# Side-chain swaps in a minibinder against a DUF883 protein

The starting design is a helical minibinder of 89 residues, set against a DUF883 domain-containing protein from Ignatzschineria (possibly just one domain of it).

Target: MTKTKGDIVKENITHAAEKLGNVAAKLTDETILKSHEAKRALDDQIATLKEKRDALADNADEARSSLNEQIEALKAKAKELSQLANDKIQKM

Starting design: SDEERVEKLVEAWDTGDGNAFDRSMEVWDSSEDKEKLIRALARRIKERGSTRAYKVFAAVVGAFAHSDPDLKEVLEEMAEEIAEALARQ

Here is the predicted structure of the unmutated complex.
């Protein structure tokens, strides 16, 4: 049984459409989803801590310093999540 | 302009820009009409004929629209259209 050139072309087109359809059937990426959700939660926490910091009395230097340290730690984590997602996209 | 932002984002996806996730979030968060944004991204991907940008589109827009059934419906429609267009090239 020998395939014609027309049969070979049809198979290639069908195979390409199937591979592209597999992308459409999976309309997300677990790494991107988790990074997006975690980053939103961190950004919300950062905003909350900034509000607490800005509400402090002028002489509450130790509390302000502690909040600033927490804010910087959360920013570093958010940056790590962005880098993870950026790396995932770059490898696609 | 909206067209300029879409073009730059799809180019970032197509070329593997190292900040593509951050750029995607900026465009998504600033959009007042996310359905229109999804359709514009899909049109630009079809115009470029980029399989890579299509893969990123599905992953990123799918993640961003994950909890919105109306946006998911638009995304599914656009993904099928892109897949059909790419299969013909």
């Amino acid at each position: 049984m020998t395939k014609t050139k027309g049969d070979i072309v049809k198979e290639n087109i069908t195979h390409a459409a199937e591979k592209l359809g597999n992308v459409a059937a999976k309309l997300t990426d677990e790494t991107i989803l988790k990074s997006h959700e975690a980053k939103r939660a961190l950004d919300d926490q950062i905003a909350t801590l900034k509000e607490k910091r800005d509400a402090l009395a002028d002489n509450a230097d130790e509390a302000r310093s502690s909040l600033n340290e927490q804010i910087e730690a959360l920013k570093a984590k958010a940056k790590e999540l962005s880098q993870l997602a950026n790396d995932k996209i770059q490898k696609m | 302009s909206d067209e300029e932002r879409v073009e730059k984002l799809v180019e970032a996806w197509d070329t593997g820009d190292g900040n593509a996730f951050d750029r995607s979030m900026e465009v998504w968060d600033s959009s007042e009409d996310k359905e229109k944004l999804i359709r514009a991204l899909a049109r630009r991907i079809k115009e470029r004929g980029s399989t890579r940008a299509y893969k990123v589109f599905a992953a990123v827009v799918g993640a961003f629209a994950h909890s919105d059934p109306d946006l998911k419906e638009v995304l599914e429609e656009m993904a099928e259209e892109i897949a059909e267009a790419l299969a013909r090239q």

From the binder's helix 2, F21 reaches among target I32, H36, A85 and I89. Helix 4 lays V56, A59, V60 and A63 along target I32, L33, I89 and M92, while helix 5 meets target A17, L20, A24 and L27. All structures and binding effects here are computed, not measured. Each new design is made from the best so far, the incumbent, and compared with it.

## A58V, A63F and A83L

Together, A58V, A63F and A83L are predicted to diminish binding greatly. The original alanines lie against target T28, I32, L33 and L20. Larger side chains may not fit there, but this design cannot be placed reliably on the target, so its contacts are unknown.

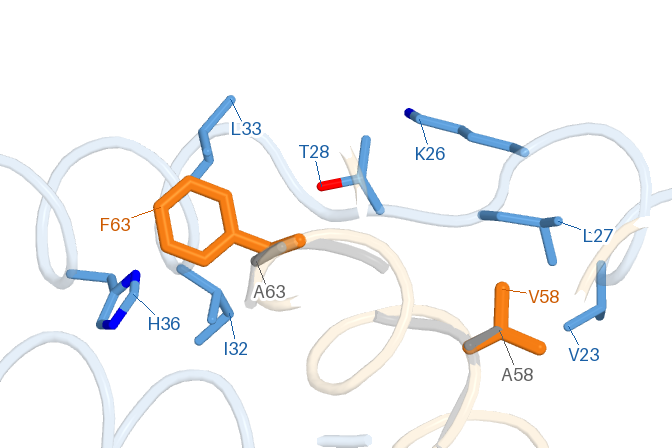
A63F and A58V overlaid on the earlier pose, with old side chains gray, new ones orange and target residues, including T28, I32 and L33, blue. In every panel, a dashed line is a polar contact in that particular model; a bond that most other predictions lack is treated as absent in the text.

## R52L, A59T and A63V

With R52L, A59T and A63V, the design is predicted to bind far worse. Binder L52 lacks arginine's hydrogen bond to the target Q90 backbone. T59 and V63 touch more of the target, yet binder A58 loses its backbone bond to target T28. The branched side chains may hinder a close approach.

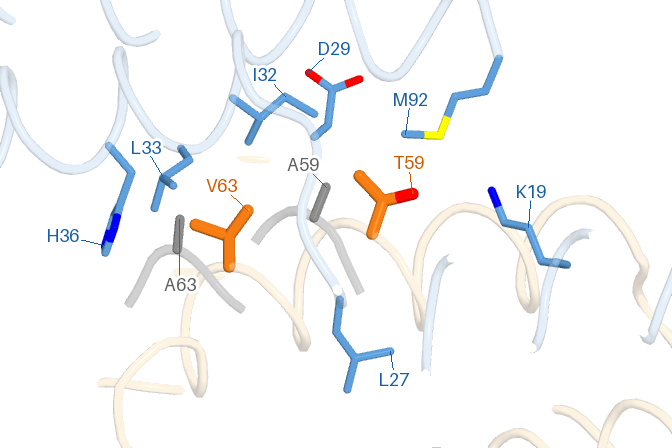
A63V and A59T beside target D29, I32, L33 and M92.

## A59P

A59P alone is predicted to boost binding. Proline keeps alanine's contact with target M92 and gains a backbone hydrogen bond with target D29, although binder A58 loses its bond to target T28. Elsewhere, the binder's own D29 now bonds to target H36. The rigid ring may settle helix 4 against the target's loop. This design becomes the incumbent.

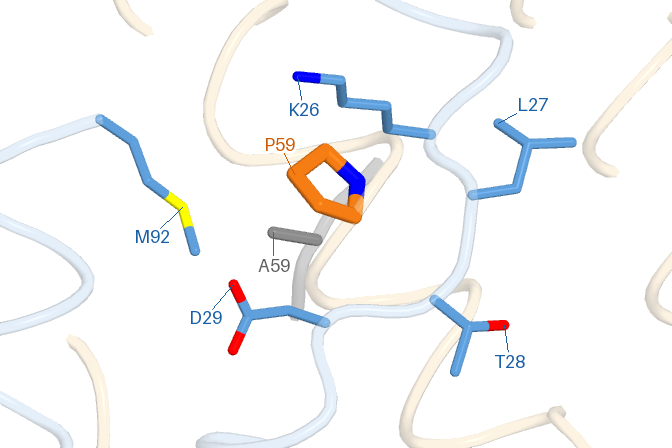
A59P near target T28, D29 and M92.

## R88M

R88M leaves predicted binding essentially unchanged. Arginine rests against target I13, whereas methionine only grazes it, suggesting that this contact matters little. The swap is not kept.

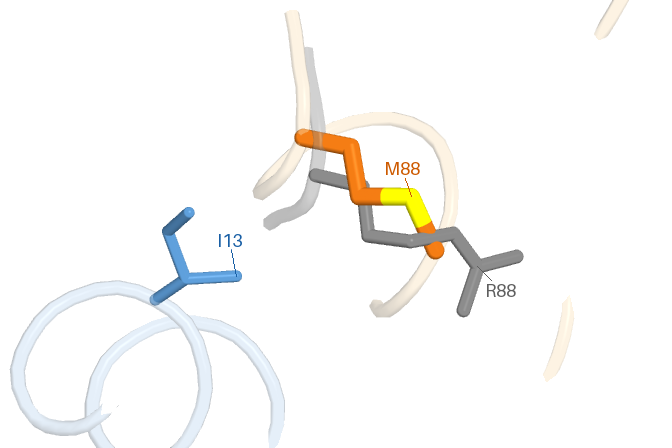
R88M beside target I13.

## R52Q, V60I and E76D

The design carrying R52Q, V60I and E76D is predicted to bind much more weakly. Binder V60 touches target I32, I89 and M92, but isoleucine retains only I89. Binder D76 trades target L27 for A25, and Q52 bonds to the target M92 backbone. Lost hydrophobic contact is a plausible cause, though no single swap can be blamed.

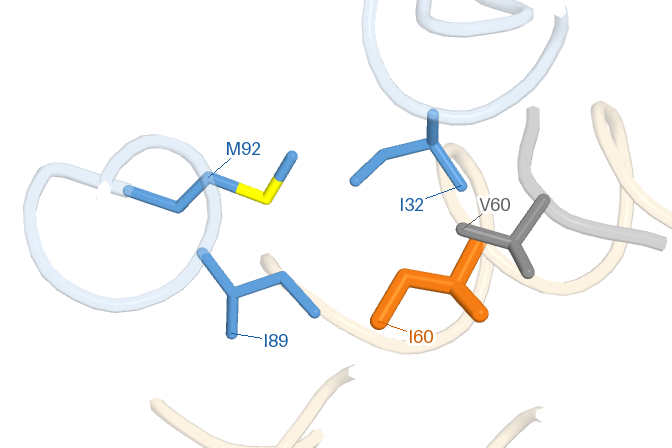
V60I among target I32, I89 and M92.

## A58G

A58G is predicted to make little difference to binding. Alanine's contact with target A24 disappears, and glycine merely brushes the target loop from K26 to T28. The methyl group seems dispensable, but the incumbent stays.

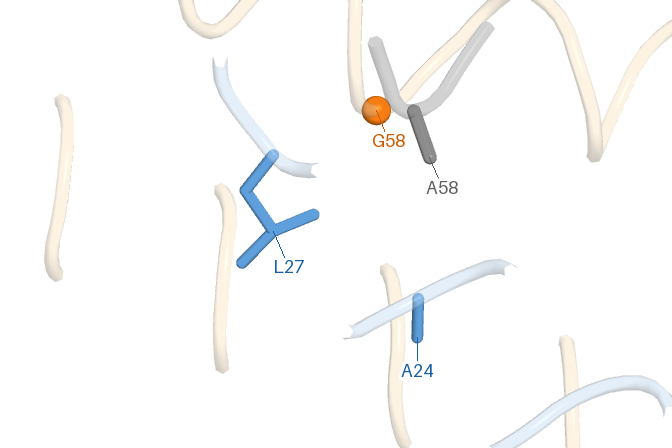
A58G near target A24 and L27.

## M25Y, A58G and E76R

Combining M25Y, A58G and E76R gives a design predicted to bind about as well as the incumbent, which stands. Tyrosine preserves methionine's contacts with target H36, K39 and R40 and adds a hydrogen bond to target D43. Binder F21 and D29 both lose target H36, perhaps cancelling that gain. Binder R76 still meets target L27.

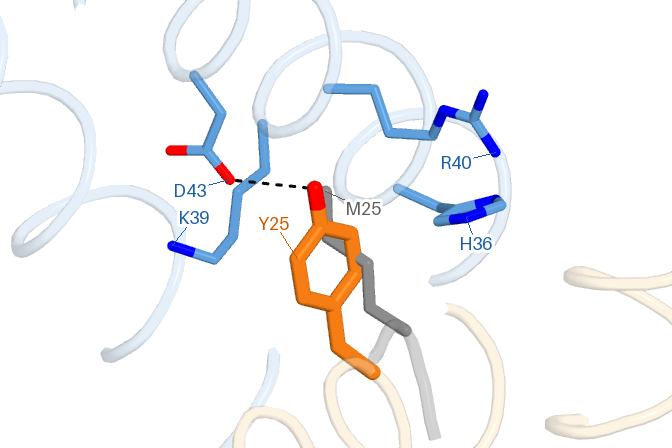
M25Y with target H36, K39, R40 and D43.

## F21H, G62L and A87Y

F21H, G62L and A87Y are predicted to diminish binding sharply. Histidine, smaller and more polar than phenylalanine, gives up target I32, S35 and H36. Binder Y87 loses alanine's contacts with target I13, A16 and A17. Either loss could outweigh what binder L62 gains at target A24 and T28.

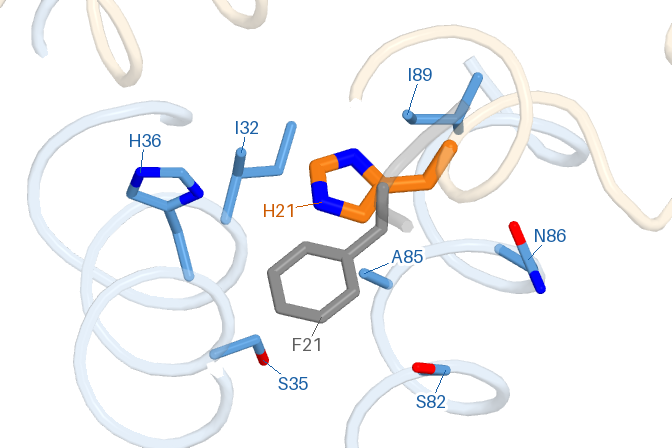
F21H among target I32, H36, A85 and I89.

## V60A

Predicted binding holds steady with V60A, which is not carried forward. Valine's contacts with target I32, I89 and M92 shrink to a glancing touch on I32. The contacts do not explain why this costs so little.

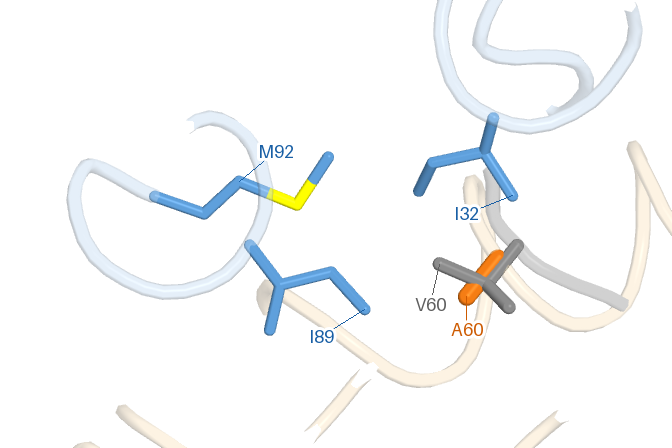
V60A facing target I32, I89 and M92.

## A20L, A58G and K72M

With A20L, A58G and K72M, the design is predicted to bind more tightly. Binder L20 keeps alanine's backbone bond to target N86 and its contact with I89, and also reaches Q90. Nearby, binder G18 and N19 gain hydrogen bonds to target Q90 and S82, while binder M72 gives up lysine's bond to target T28.

Leucine's longer nonpolar reach is an appealing explanation, since A58G alone is neutral, but K72M may also contribute. All three swaps join A59P in the new incumbent.

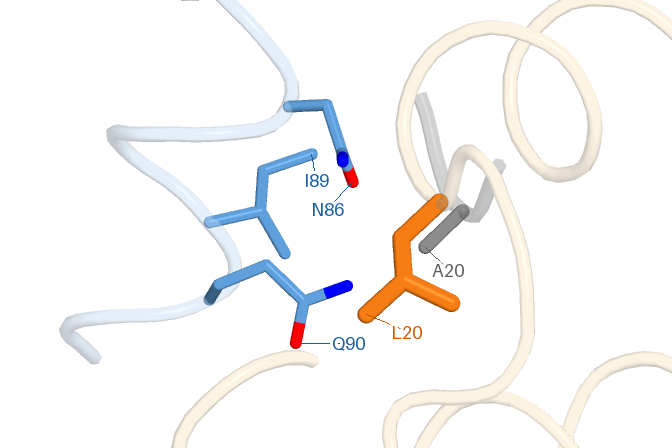
A20L beside target N86, I89 and Q90.

## K55Q, L75Y and E84D

K55Q, L75Y and E84D yield a design predicted to bind worse. Binder K55 lies against target M92, probably using its long carbon chain, and glutamine hardly reaches it. Binder Y75 bonds to the target A24 backbone in place of leucine's contact with target L27. The bond between binder P59 and target D29 also goes, so the cost may be spread out.

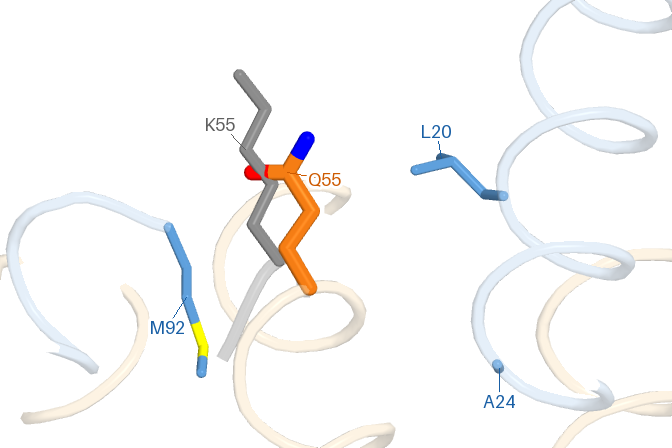
K55Q with target L20, A24 and M92.

## F21N

F21N by itself is predicted to diminish binding severely. Phenylalanine spans two target helices, touching I32, S35, H36 and K39 on one and S82, A85 and I89 on the other. Asparagine reaches only target A85 and N86. This isolated swap suggests that a small polar group cannot replace the large ring bridging those helices.

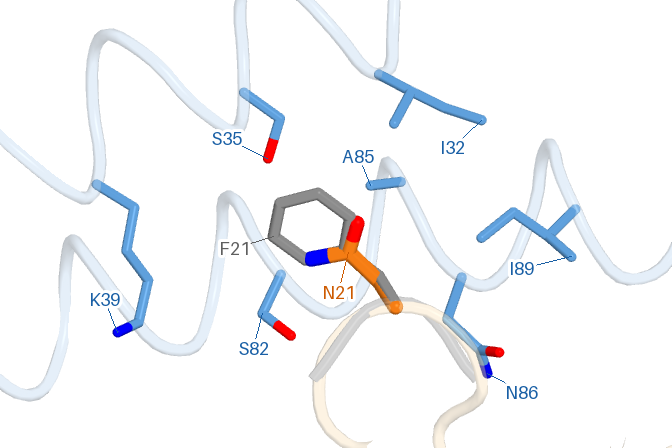
F21N among target I32, K39, A85, N86 and I89.

## Y54A, P59A and A63S

The design with Y54A, P59A and A63S is predicted to bind more weakly. Removing the tyrosine ring sacrifices contact with target L20 and A24, and undoing the proline removes its backbone bond with target D29. Binder S63 keeps target I32 and L33 and bonds to the target's loop, apparently without making up the difference.

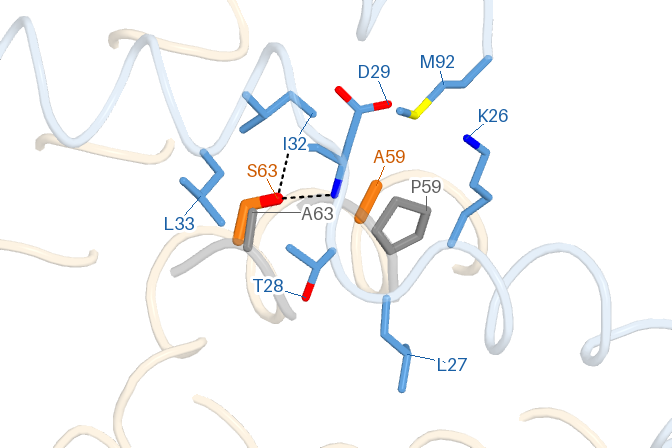
A63S and P59A near target L27, D29, I32 and M92.

## G58E, F64A and E76R

G58E, F64A and E76R are jointly predicted to diminish binding. Binder F64 leans on target H36, which alanine scarcely reaches. Binder E58 skims target L27, and R76 maintains contact with it. Because E76R also appears in a neutral design, the lost ring or the new glutamate seems the likelier cause.

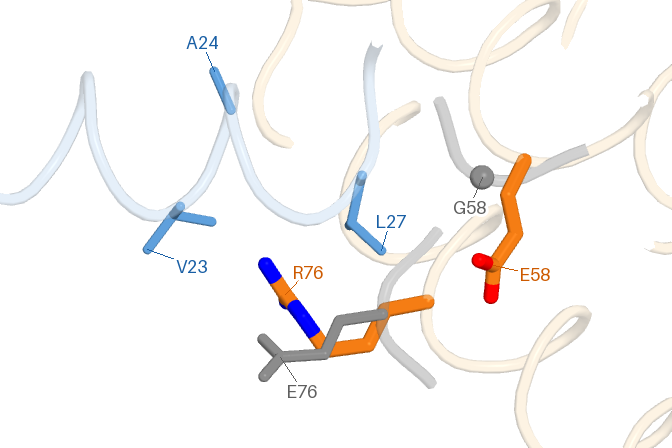
E76R and G58E beside target V23, A24 and L27.

## L20G, K55R and A63R

After L20G, K55R and A63R, the design is predicted to bind far worse. No dependable arrangement of the complex emerges, so any explanation is tentative. Glycine removes the side chain that meets target I89 and Q90, and binder R63 brings bulk and charge where alanine fits against nonpolar target I32 and L33.

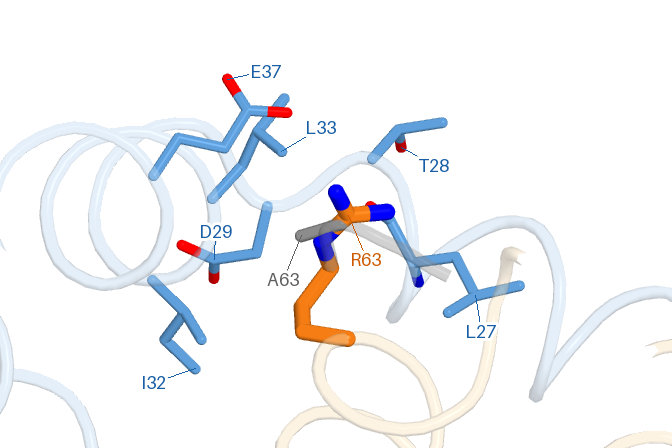
A63R with target D29, I32, L33 and E37.

## N19Q, P59Y and H66F

N19Q, P59Y and H66F are predicted to diminish binding substantially. Tyrosine touches target D29, I32 and M92 but lacks proline's backbone bond. Binder Q19 bonds to target N86 instead of S82, while F66 stays on target L33. Added bulk at binder position 59 may be a poor substitute for proline's backbone geometry.

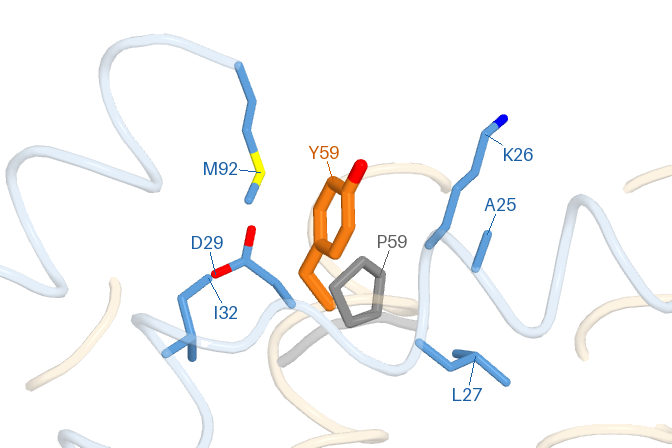
P59Y near target D29, I32 and M92, with the old binder overlaid on the new pose.

## D29N, K55N and L75F

A design bearing D29N, K55N and L75F is predicted to bind worse. Neutral asparagine at binder position 29 loses the hydrogen bond to target H36, and the shorter N55 largely withdraws from target M92. Binder F75 still meets target L27, so the asparagines look more suspect, though neither is tested alone.

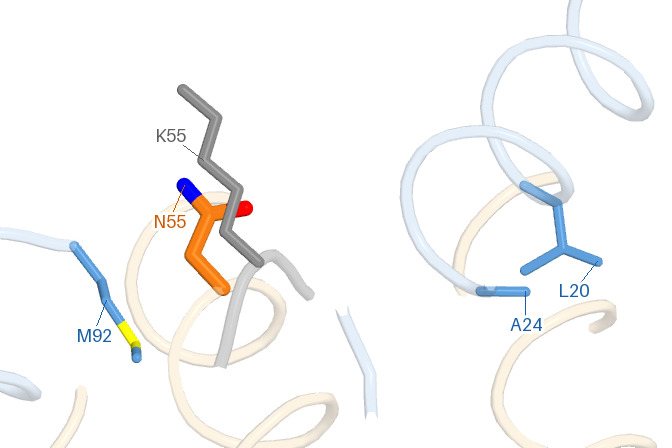
K55N with target L20, A24 and M92.

## D29L, F64L and L86V

With D29L, F64L and L86V, the design is predicted to bind much more weakly. Binder L64 still touches target H36, but the L29 side chain cannot hydrogen-bond to it. Binder V86 falls short of target L20. Both losses may contribute, as may binder F21 parting from target I89.

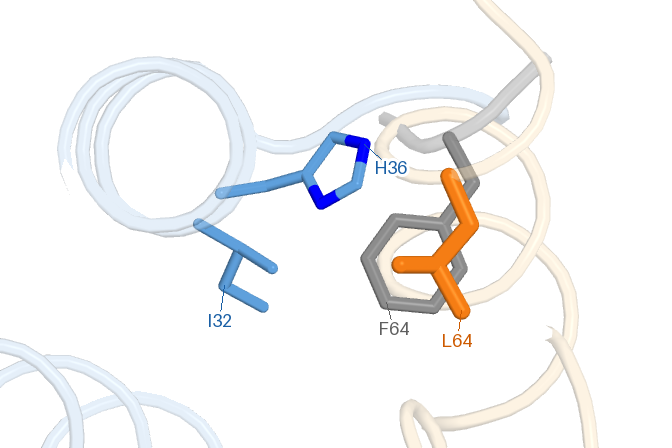
F64L beside target I32 and H36.

## L20F, E76N and E84Q

L20F, E76N and E84Q produce a design predicted to bind far worse. Phenylalanine keeps leucine's contacts with target N86, I89 and Q90, binder N76 adds target V23, and Q84 loses only a faint touch on target I13. These changes explain little. The ring may disturb the neighbouring binder loop, where G18 and N19 lose their bonds to target Q90 and S82.

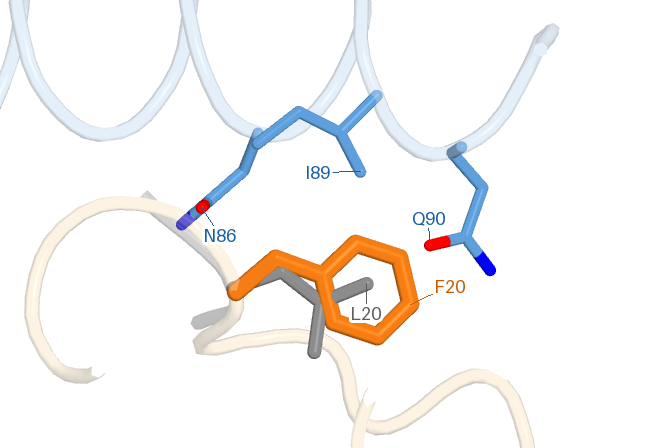
L20F near target N86, I89 and Q90, with the old binder overlaid on the new pose.

## What this target wants from a binder

The best design overall carries A20L, A58G, A59P and K72M. It is predicted to bind far more tightly than the start, and its interface is modelled with confidence.

Final design: SDEERVEKLVEAWDTGDGNLFDRSMEVWDSSEDKEKLIRALARRIKERGSTRAYKVFGPVVGAFAHSDPDLMEVLEEMAEEIAEALARQ

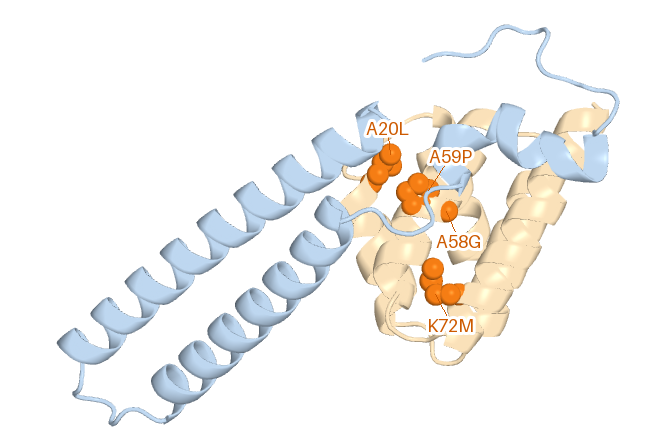
The whole final complex, with the target pale blue, the binder pale orange and side chains that differ from the start as orange spheres.

The predictions most clearly favor phenylalanine at binder position 21, between the target helices bearing I32 and I89, and proline at 59, beside the target's loop. Single swaps support both choices.

Grouped swaps give less certain support to leucine at binder position 20, against target I89 and Q90, and to a small residue at 63, against target I32 and L33. They also favor keeping binder D29 as a hydrogen-bond partner for target H36, the binder rings F64 and Y54 on target H36 and L20 respectively, and the long binder K55 on target M92. Binder positions 25, 58, 60 and 88 each tolerate at least one alternative.

The predictions argue against small or polar replacements for binder F21, bulk at position 63, and changes that disrupt the hydrogen bonds of binder G18, N19 and P59. Extra contact alone is a poor guide, since several designs add it in one place and are still predicted to bind worse.